User: The target is sex-regulated protein janus-B from Rhabditida, possibly one domain of it: MSLRNVPDVDIDPEGVFKYIMIKVTAKQTSEEKMIVRGYKHCKWHKNIFKQTEKEIGASFSLKCVGGGRIMHEPQKKSLFVYGYSQRYGPAKHEQTVNLLQKKYPEYKITYSYEGY

The starting nanobody, numbered sequentially along its chain, is: EVKLVESGGGLVQPGGSLRLSCAASGFTSSIDRTGWYRQTPGKQRDLVADIFRFGYKSYGDSVKGRFTISRDNTKNTVYLQMNSLKPEDTAVYYCAAELISSDDEEYWGQGTQVTVSS

Predicted starting complex, target first:
């Protein structure tokens, strides 16, 4: 799997769930990009990281650079990025919003650092 | 000394109503999620409803349309309004909270008994 075939964004279609930002580095080329992952079935931020390691395979090196939560309300075409991970620290939510906007161009996407 | 205290349980007839309260105190960080769970003996706790800091709510399938979760931020209290109660709603009801700042800690109350019986 090449780096460009790793999806930039993979998040659940609805609800409030934890998310992480991951720096993915291709071991052969040292090319890297940031990706967003978030799933309701992952109770903890570390569960998301472990699932992603398993999915994208040993050709890549992964580093979690922060986490938070996403509120995804598809009927309102909105995403709201907030919170942080105690384990990994806060993600840069501005970066997360930029990645989400590419996948959801018609959405209203906002963020907050309230509570940090 | 983080505390969640449930109240409002009791005995009601089928078709009746109860309002449960979950009062939070001692939290140094903002609560993001408060959930109500219920448990019958020998079974796992089931999610009944939850409410998030920014207003998102969800309900278990068996209580949709009958139960309503709400929050009063001035009292740090989350409510569960339970209408059209059925015998199968009989359980110990627990509230649980997750902080916006924590990713591997949950806080639980001691529970309140709800019994729906003629």
């Amino acid at each position: 799997m090449s780096l460009r075939n790793v999806p930039d964004v993979d998040i659940d279609p609805e609800g409030v769930f934890k998310y992480i930002m991951i720096k993915v580095t291709a071991k052969q080329t040292s090319e890297e990009k940031m990706i967003v992952r978030g799933y309701k079935h992952c109770k903890w931020h570390k569960n998301i990281f472990k699932q992603t390691e398993k999915e994208i395979g040993a050709s890549f090196s992964l580093k979690c650079v922060g986490g938070g939560r996403i509120m995804h309300e598809p009927q309102k075409k909105s995403l709201f990025v907030y919170g942080y991970s105690q384990r990994y620290g806060p993600a840069k939510h501005e970066q997360t919003v930029n990645l989400l906007q590419k996948k959801y161009p018609e959405y209203k996407i906002t963020y907050s650092y309230e509570g940090y | 000394e983080v505390k969640l205290v449930e109240s409002g349980g009791g005995l009601v007839q089928p078709g009746g109503s109860l309002r449960l309260s979950c009062a939070a105190s001692g939290f140094t960080s903002s609560i993001d999620r408060t959930g109500w769970y219920r448990q019958t003996p020998g079974k796992q706790r089931d999610l009944v409803a939850d409410i998030f800091r920014f207003g998102y709510k969800s309900y278990g399938d068996s209580v949709k349309g009958r139960f309503t979760i709400s929050r009063d931020n001035t009292k740090n209290t989350v409510y569960l309004q339970m209408n059209s109660l059925k015998p199968e709603d009989t359980a110990v009801y627990y509230c649980a909270a997750e902080l916006i700042s924590s990713d591997d800690e949950e806080y639980w109350g001691q529970g309140t008994q709800v019994t729906v019986s003629s």

Model: Every structure and effect on binding described here is predicted by computation, not measured.

User: The first step is Asp103Ile in CDR3. The aspartate hydrogen-bonds to the target's His45, Ser85 and Arg87 backbone. True or false: variant and start are predicted to bind about equally?

Model: False; predicted binding is far worse. Isoleucine only grazes target Trp44, and its inability to make those side-chain hydrogen bonds probably explains the loss. The start remains the working design.

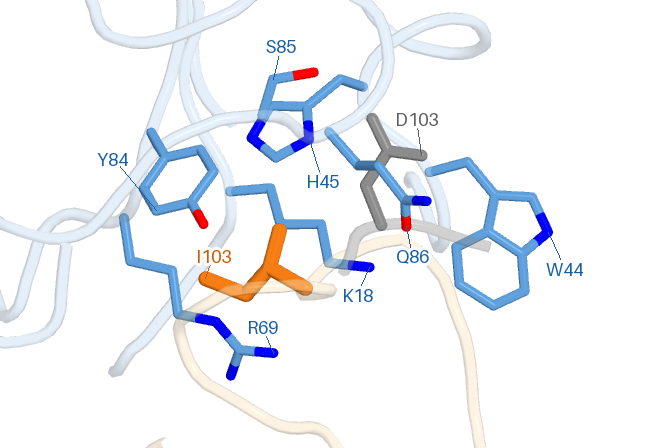
Asp103Ile, with the old side chain gray, the new one orange, and target residues including Trp44, His45 and Ser85 blue. Only one of the repeated predictions is pictured each time, with dashes for its possible hydrogen bonds; the description keeps to bonds found in a majority of the models.

User: Glu106 in CDR3 forms a salt bridge with target Lys43. Would Glu106Tyr be preferred over the working design?

Model: No, the working design is predicted to bind better. Tyrosine only brushes Lys43, and binder Asp104 loses its salt bridge to target Arg87. The lost charge pairs seem to outweigh a new hydrogen bond from binder Ser102 to target Arg69.

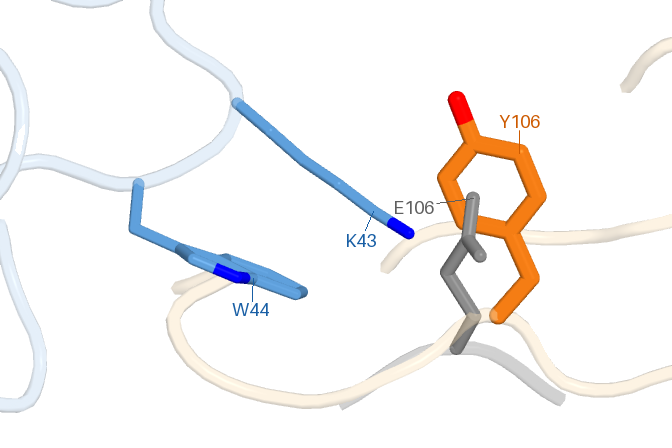
Glu106Tyr beside target Lys43 and Trp44.

User: Glu105 in CDR3 lightly touches target Trp44. What does Glu105His do to affinity?

Model: It raises predicted affinity, so His105 joins the working design. Histidine also touches Trp44 only lightly, but binder Glu98 now rests against that ring, so the benefit may be indirect.

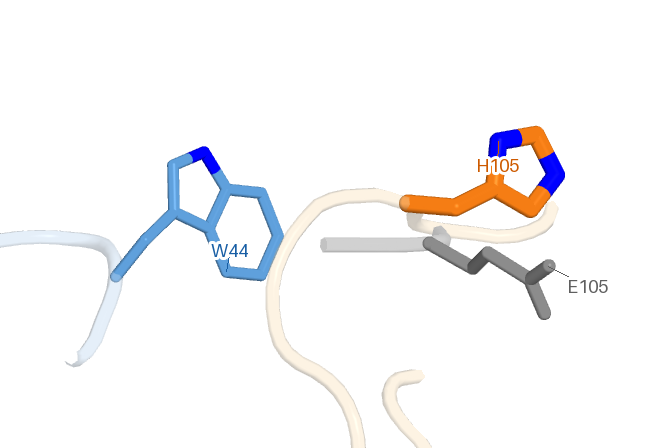
Glu105His beside target Trp44.

User: Ser30 in CDR1 grazes target Gly115. The claim is that Ser30Gly leaves binding about the same. True or false?

Model: True, the predictions are about equal. Glycine makes no lasting contact, suggesting that serine contributes little. The working design keeps Ser30.

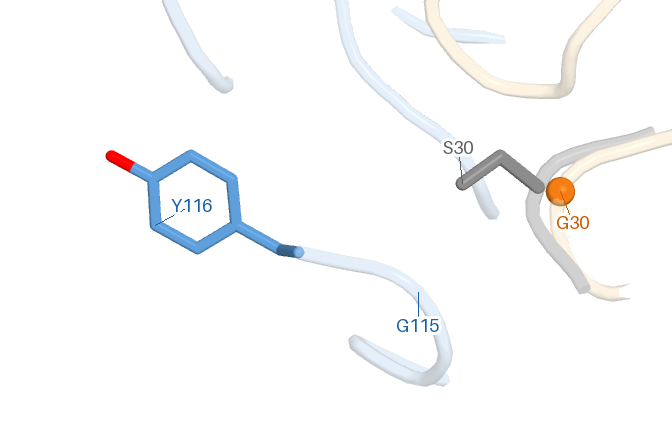
Ser30Gly near target Gly115 and Tyr116.

User: Ser102 in CDR3 brushes target Lys18, Trp44, His45 and Arg69. Would Ser102Leu be preferred?

Model: No, it is predicted to bind worse. Leucine lies against target Gln86, but binder Glu98 and Ile100 lose their packing with target Trp44 and Gly83, respectively. The added bulk may displace the loop.

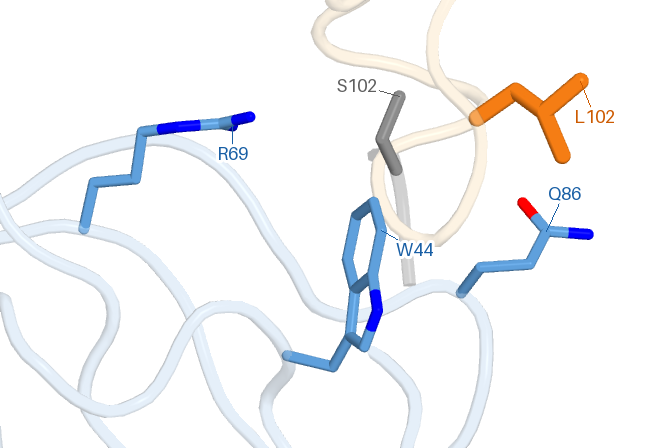
Ser102Leu among target Trp44, Arg69 and Gln86.

User: Binder Asp103 now hydrogen-bonds to target His45, Ser85 and the backbone of Gln86 and Arg87. What does Asp103Val do to affinity?

Model: It sharply reduces predicted affinity. Valine meets target Lys18 through packing and a backbone hydrogen bond, apparently a poor substitute for the carboxylate's network.

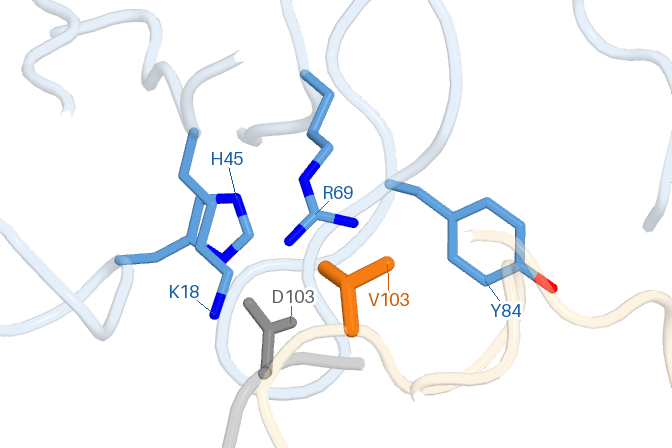
Asp103Val near target Lys18, His45, Arg69 and Tyr84, with the old binder laid onto the new pose.

User: This step pairs Tyr56Trp with Asp103Tyr. Tyr56 in CDR2 covers target Gly15, Val16, Met71 and Glu73, while Asp103 holds its polar network. True or false: binding stays about equal?

Model: False; modelled binding is far worse. Tryptophan trades target Met71 for Glu14, and Tyr103 merely leans on target Gln86. The lost hydrogen bonds are a likely cause, though Tyr56Trp cannot be judged separately.

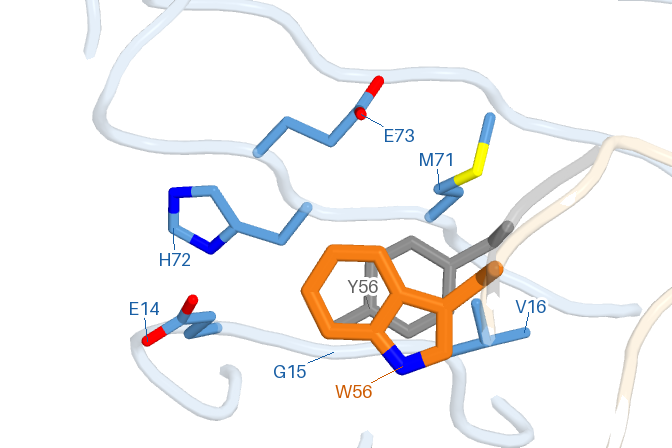
Tyr56Trp against target Glu14, Gly15, Val16, Met71 and Glu73.

User: Arg53 in CDR2 pairs with target Glu114 in the start but has no stable contact now. Would Arg53Leu be preferred, combined with Asp103Tyr at the hydrogen-bonding aspartate?

Model: No, the working design is expected to bind far better. Leu53 skims target Gly115, and Tyr103 makes just a backbone hydrogen bond to target Gln86. Both double mutants lack Asp103, which points to a shared cause.

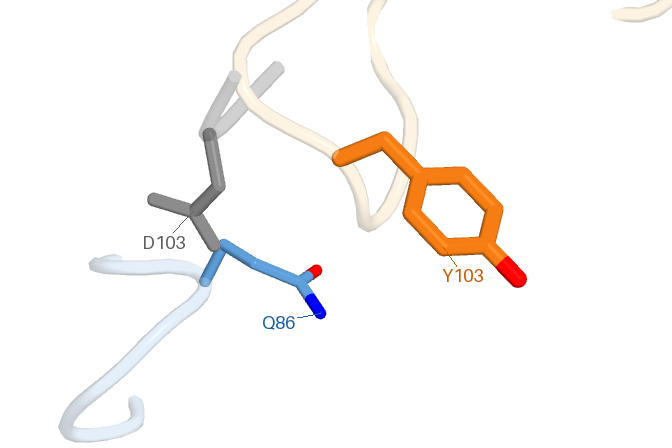
Asp103Tyr beside target Gln86, with the old binder laid onto the new pose.

User: In CDR2, Phe52 sits on target Val16, and Phe54 on target Phe80, Tyr82 and Glu114. What do Phe52Met and Phe54Tyr together do to affinity?

Model: They greatly reduce predicted affinity. The nanobody cannot be placed reliably, so there are no contacts to explain the loss or single out either mutation.

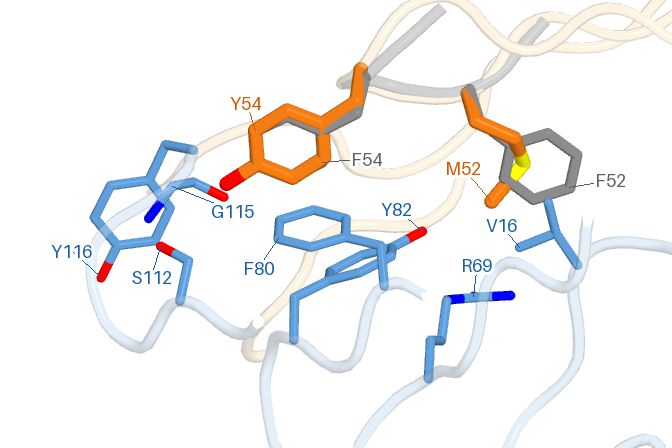
Phe52Met and Phe54Tyr near target Val16, Phe80 and Tyr82.

User: Asp32 in CDR1 nestles against target Arg69 and Tyr82, with a salt bridge to the first and a hydrogen bond to the second. True or false: Asp32Tyr binds about equally?

Model: False; computed binding is far worse, and the pose is uncertain. Replacing a small anion with a large neutral ring plausibly deprives Arg69 of a partner.

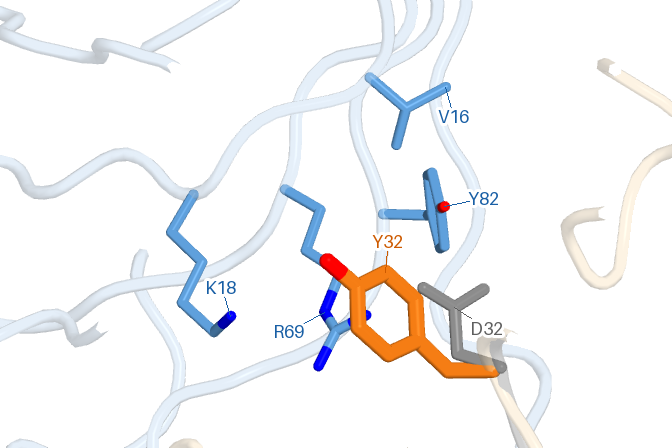
Asp32Tyr laid onto the earlier pose, near target Val16, Lys18, Arg69 and Tyr82.

User: Would Asp32Trp, replacing that same partner of target Arg69 and Tyr82, be preferred?

Model: No, it is predicted to bind far worse, with no dependable placement. Tryptophan cannot form the salt bridge and may be too large.

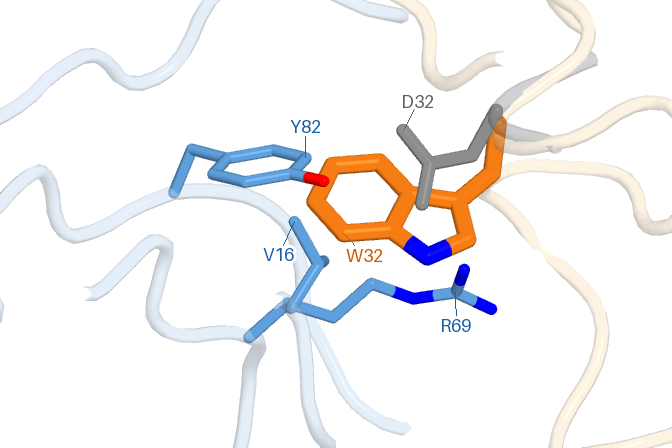
Asp32Trp laid onto the earlier pose, near target Val16, Arg69 and Tyr82.

User: What does Asp32Phe do to affinity at that same salt bridge and hydrogen bond?

Model: Predicted affinity falls steeply, and the pose is again unresolved. All three aromatics remove charge and add bulk, so either effect could be responsible.

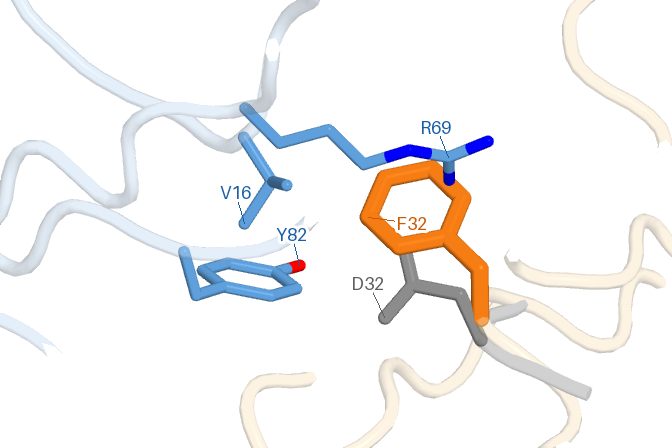
Asp32Phe laid onto the earlier pose, near target Val16, Arg69 and Tyr82.

User: Next come Phe52Asn and Leu99His. Phe52 contacts target Val16, and Leu99 in CDR3 makes a backbone hydrogen bond to target Arg69. True or false: binding is about unchanged?

Model: False; predicted binding is far worse, and no trustworthy pose emerges. Both variants lacking Phe52 fare badly, hinting that its ring matters, but each carries another mutation.

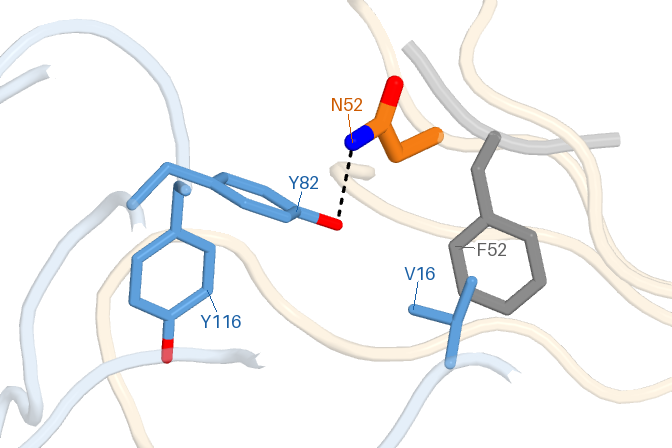
Phe52Asn near target Val16, Tyr82 and Tyr116.

User: Would Phe54Leu be preferred, replacing the ring that lies against target Phe80, Tyr82 and Glu114?

Model: No, the working design is modelled to bind far better. Leucine keeps Phe80 and reaches target Met71 but loses Tyr82 and Glu114, while binder Tyr56 loses Met71. This aromatic patch seems to need a broad, flat side chain as well as hydrophobicity.

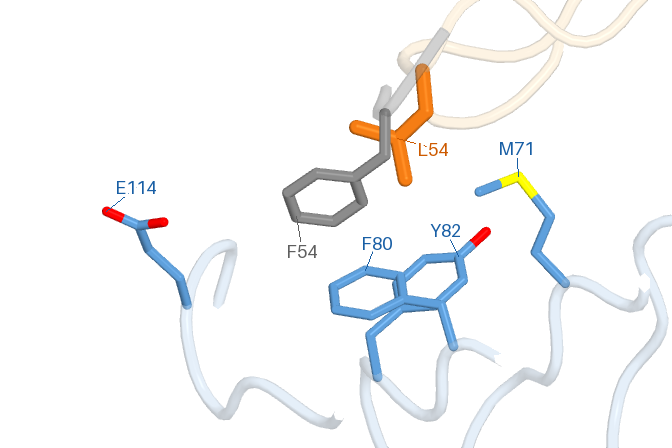
Phe54Leu among target Met71, Phe80, Tyr82 and Glu114.

User: Ser101 in CDR3 rests on target Tyr84 and shares a backbone-to-backbone hydrogen bond with target Gln86. What does Ser101Gly do to affinity?

Model: It raises predicted affinity and is carried forward. The backbone bond survives, binder Ile100 takes over the packing against Tyr84, and binder Asp103 adds a hydrogen bond to the target's His45 backbone. Glycine may let the loop settle more favorably, despite some packing lost elsewhere.

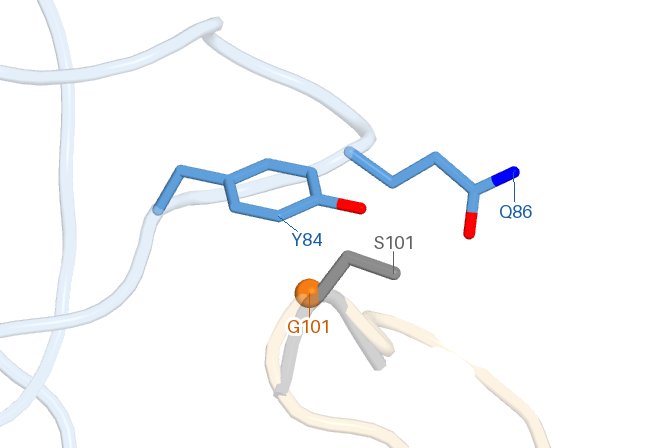
Ser101Gly beside target Tyr84 and Gln86.

User: Binder Arg53 now grazes target Gly115, and binder Ser102 grazes target Lys18, Trp44, His45 and Gln86. True or false: Arg53Lys with Ser102Ala binds about as well as the working design?

Model: False; the variant is predicted to bind better, and both mutations are kept. Lys53 brushes target Glu114, while Ala102 brushes target Lys18, Trp44, His45 and Arg69. Such faint contacts do not explain the gain or show which mutation supplies it.

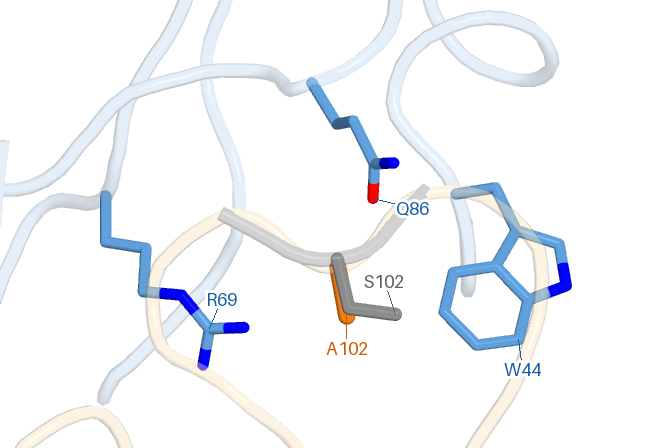
Ser102Ala among target Trp44, Arg69 and Gln86.

User: Binder Asp32 holds target Arg69 and Tyr82, and binder Asp103 holds target His45 and Ser85 through Arg87. Would Asp32Lys with Asp103Phe be preferred?

Model: No, predicted binding is far worse, with no reliable pose. Lysine could repel Arg69, and phenylalanine cannot reproduce the hydrogen bonds, but their effects are not separated.

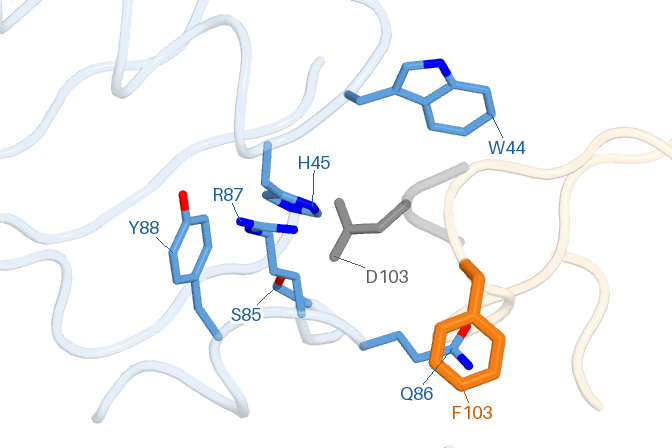
Asp103Phe laid onto the earlier pose, near target His45, Ser85, Gln86 and Arg87.

User: In CDR3, Ala102 has its faint contacts and Asp104 now only skims target Trp44. What do Ala102Gly and Asp104Glu do to affinity?

Model: They reduce predicted affinity. Gly102 gains a backbone hydrogen bond to target Lys18 and Glu104 still skims Trp44, but binder Asp103 loses packing against target Ser85. Either mutation might shift the loop, and neither is kept.

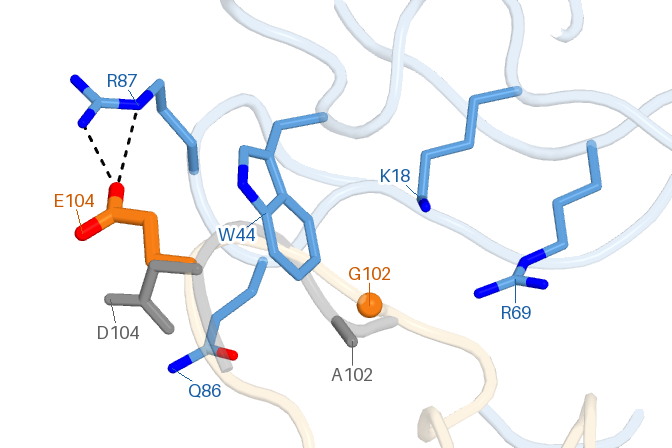
Ala102Gly and Asp104Glu near target Lys18, Trp44, Arg69, Gln86 and Arg87.

User: Binder His105 only just reaches target Trp44. True or false: His105Ile binds about equally?

Model: False; predicted binding is far worse. Isoleucine has no persistent contact, and binder Asp103 gives up packing on target His45 and its hydrogen bond to Ser85, contacting target Lys18 and Trp44 instead. Position 105 may therefore help shape the loop that presents Asp103.

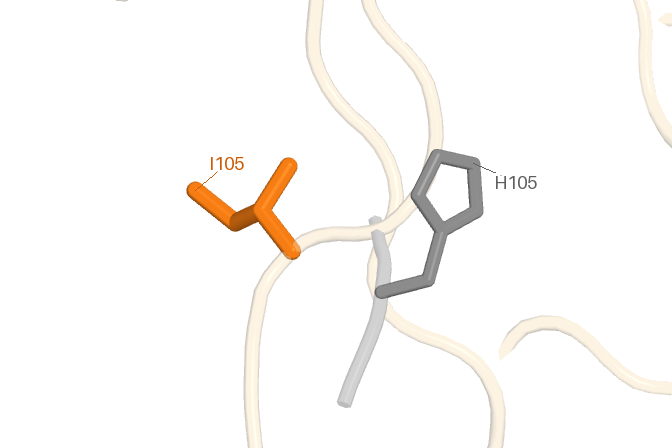
His105Ile, with the old binder laid onto the new pose and no target residue close enough to draw.

User: Which design ranks highest overall?

Model: The one carrying Arg53Lys, Ser101Gly, Ser102Ala and Glu105His, which has a confidently modelled interface and is predicted to bind far better than the start: EVKLVESGGGLVQPGGSLRLSCAASGFTSSIDRTGWYRQTPGKQRDLVADIFKFGYKSYGDSVKGRFTISRDNTKNTVYLQMNSLKPEDTAVYYCAAELIGADDHEYWGQGTQVTVSS

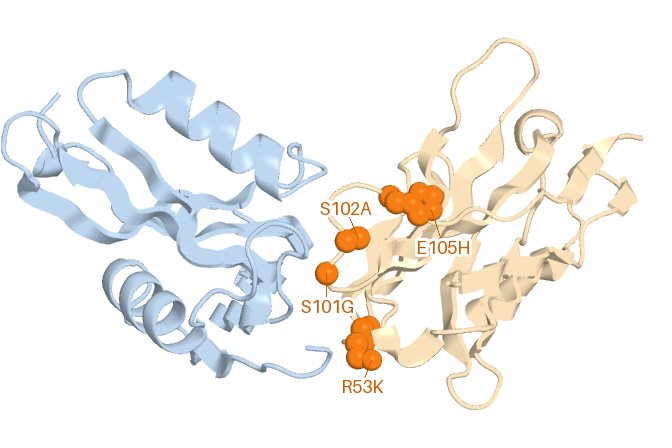
The final complex, with the target pale blue, the binder pale orange and side chains that differ from the start as orange spheres.

User: What does this target want from a binder?

Model: The predictions favor two small acidic anchors on the binder: Asp32 against target Arg69 and Tyr82, and Asp103 bonded to target His45 and Ser85 through Arg87. Binder Glu106 is favored opposite target Lys43. Binder Glu98 pairs with target Lys18 and Arg69, and binder Ile100 covers target Tyr82 through Tyr84, though neither is varied.

They also favor an aromatic CDR2, most clearly Phe54 on target Phe80 and Tyr82. Support for binder Phe52 and Tyr56, around target Val16, comes only from paired mutations. In CDR3, they favor glycine at 101, histidine at 105 and a small side chain at 102, where alanine does well alongside Lys53.

The changes to avoid, by these predictions, are hydrophobic or aromatic replacements for either aspartate anchor, leucine at 54 or 102, tyrosine at 106, and isoleucine at 105, a position that matters despite hardly touching the target.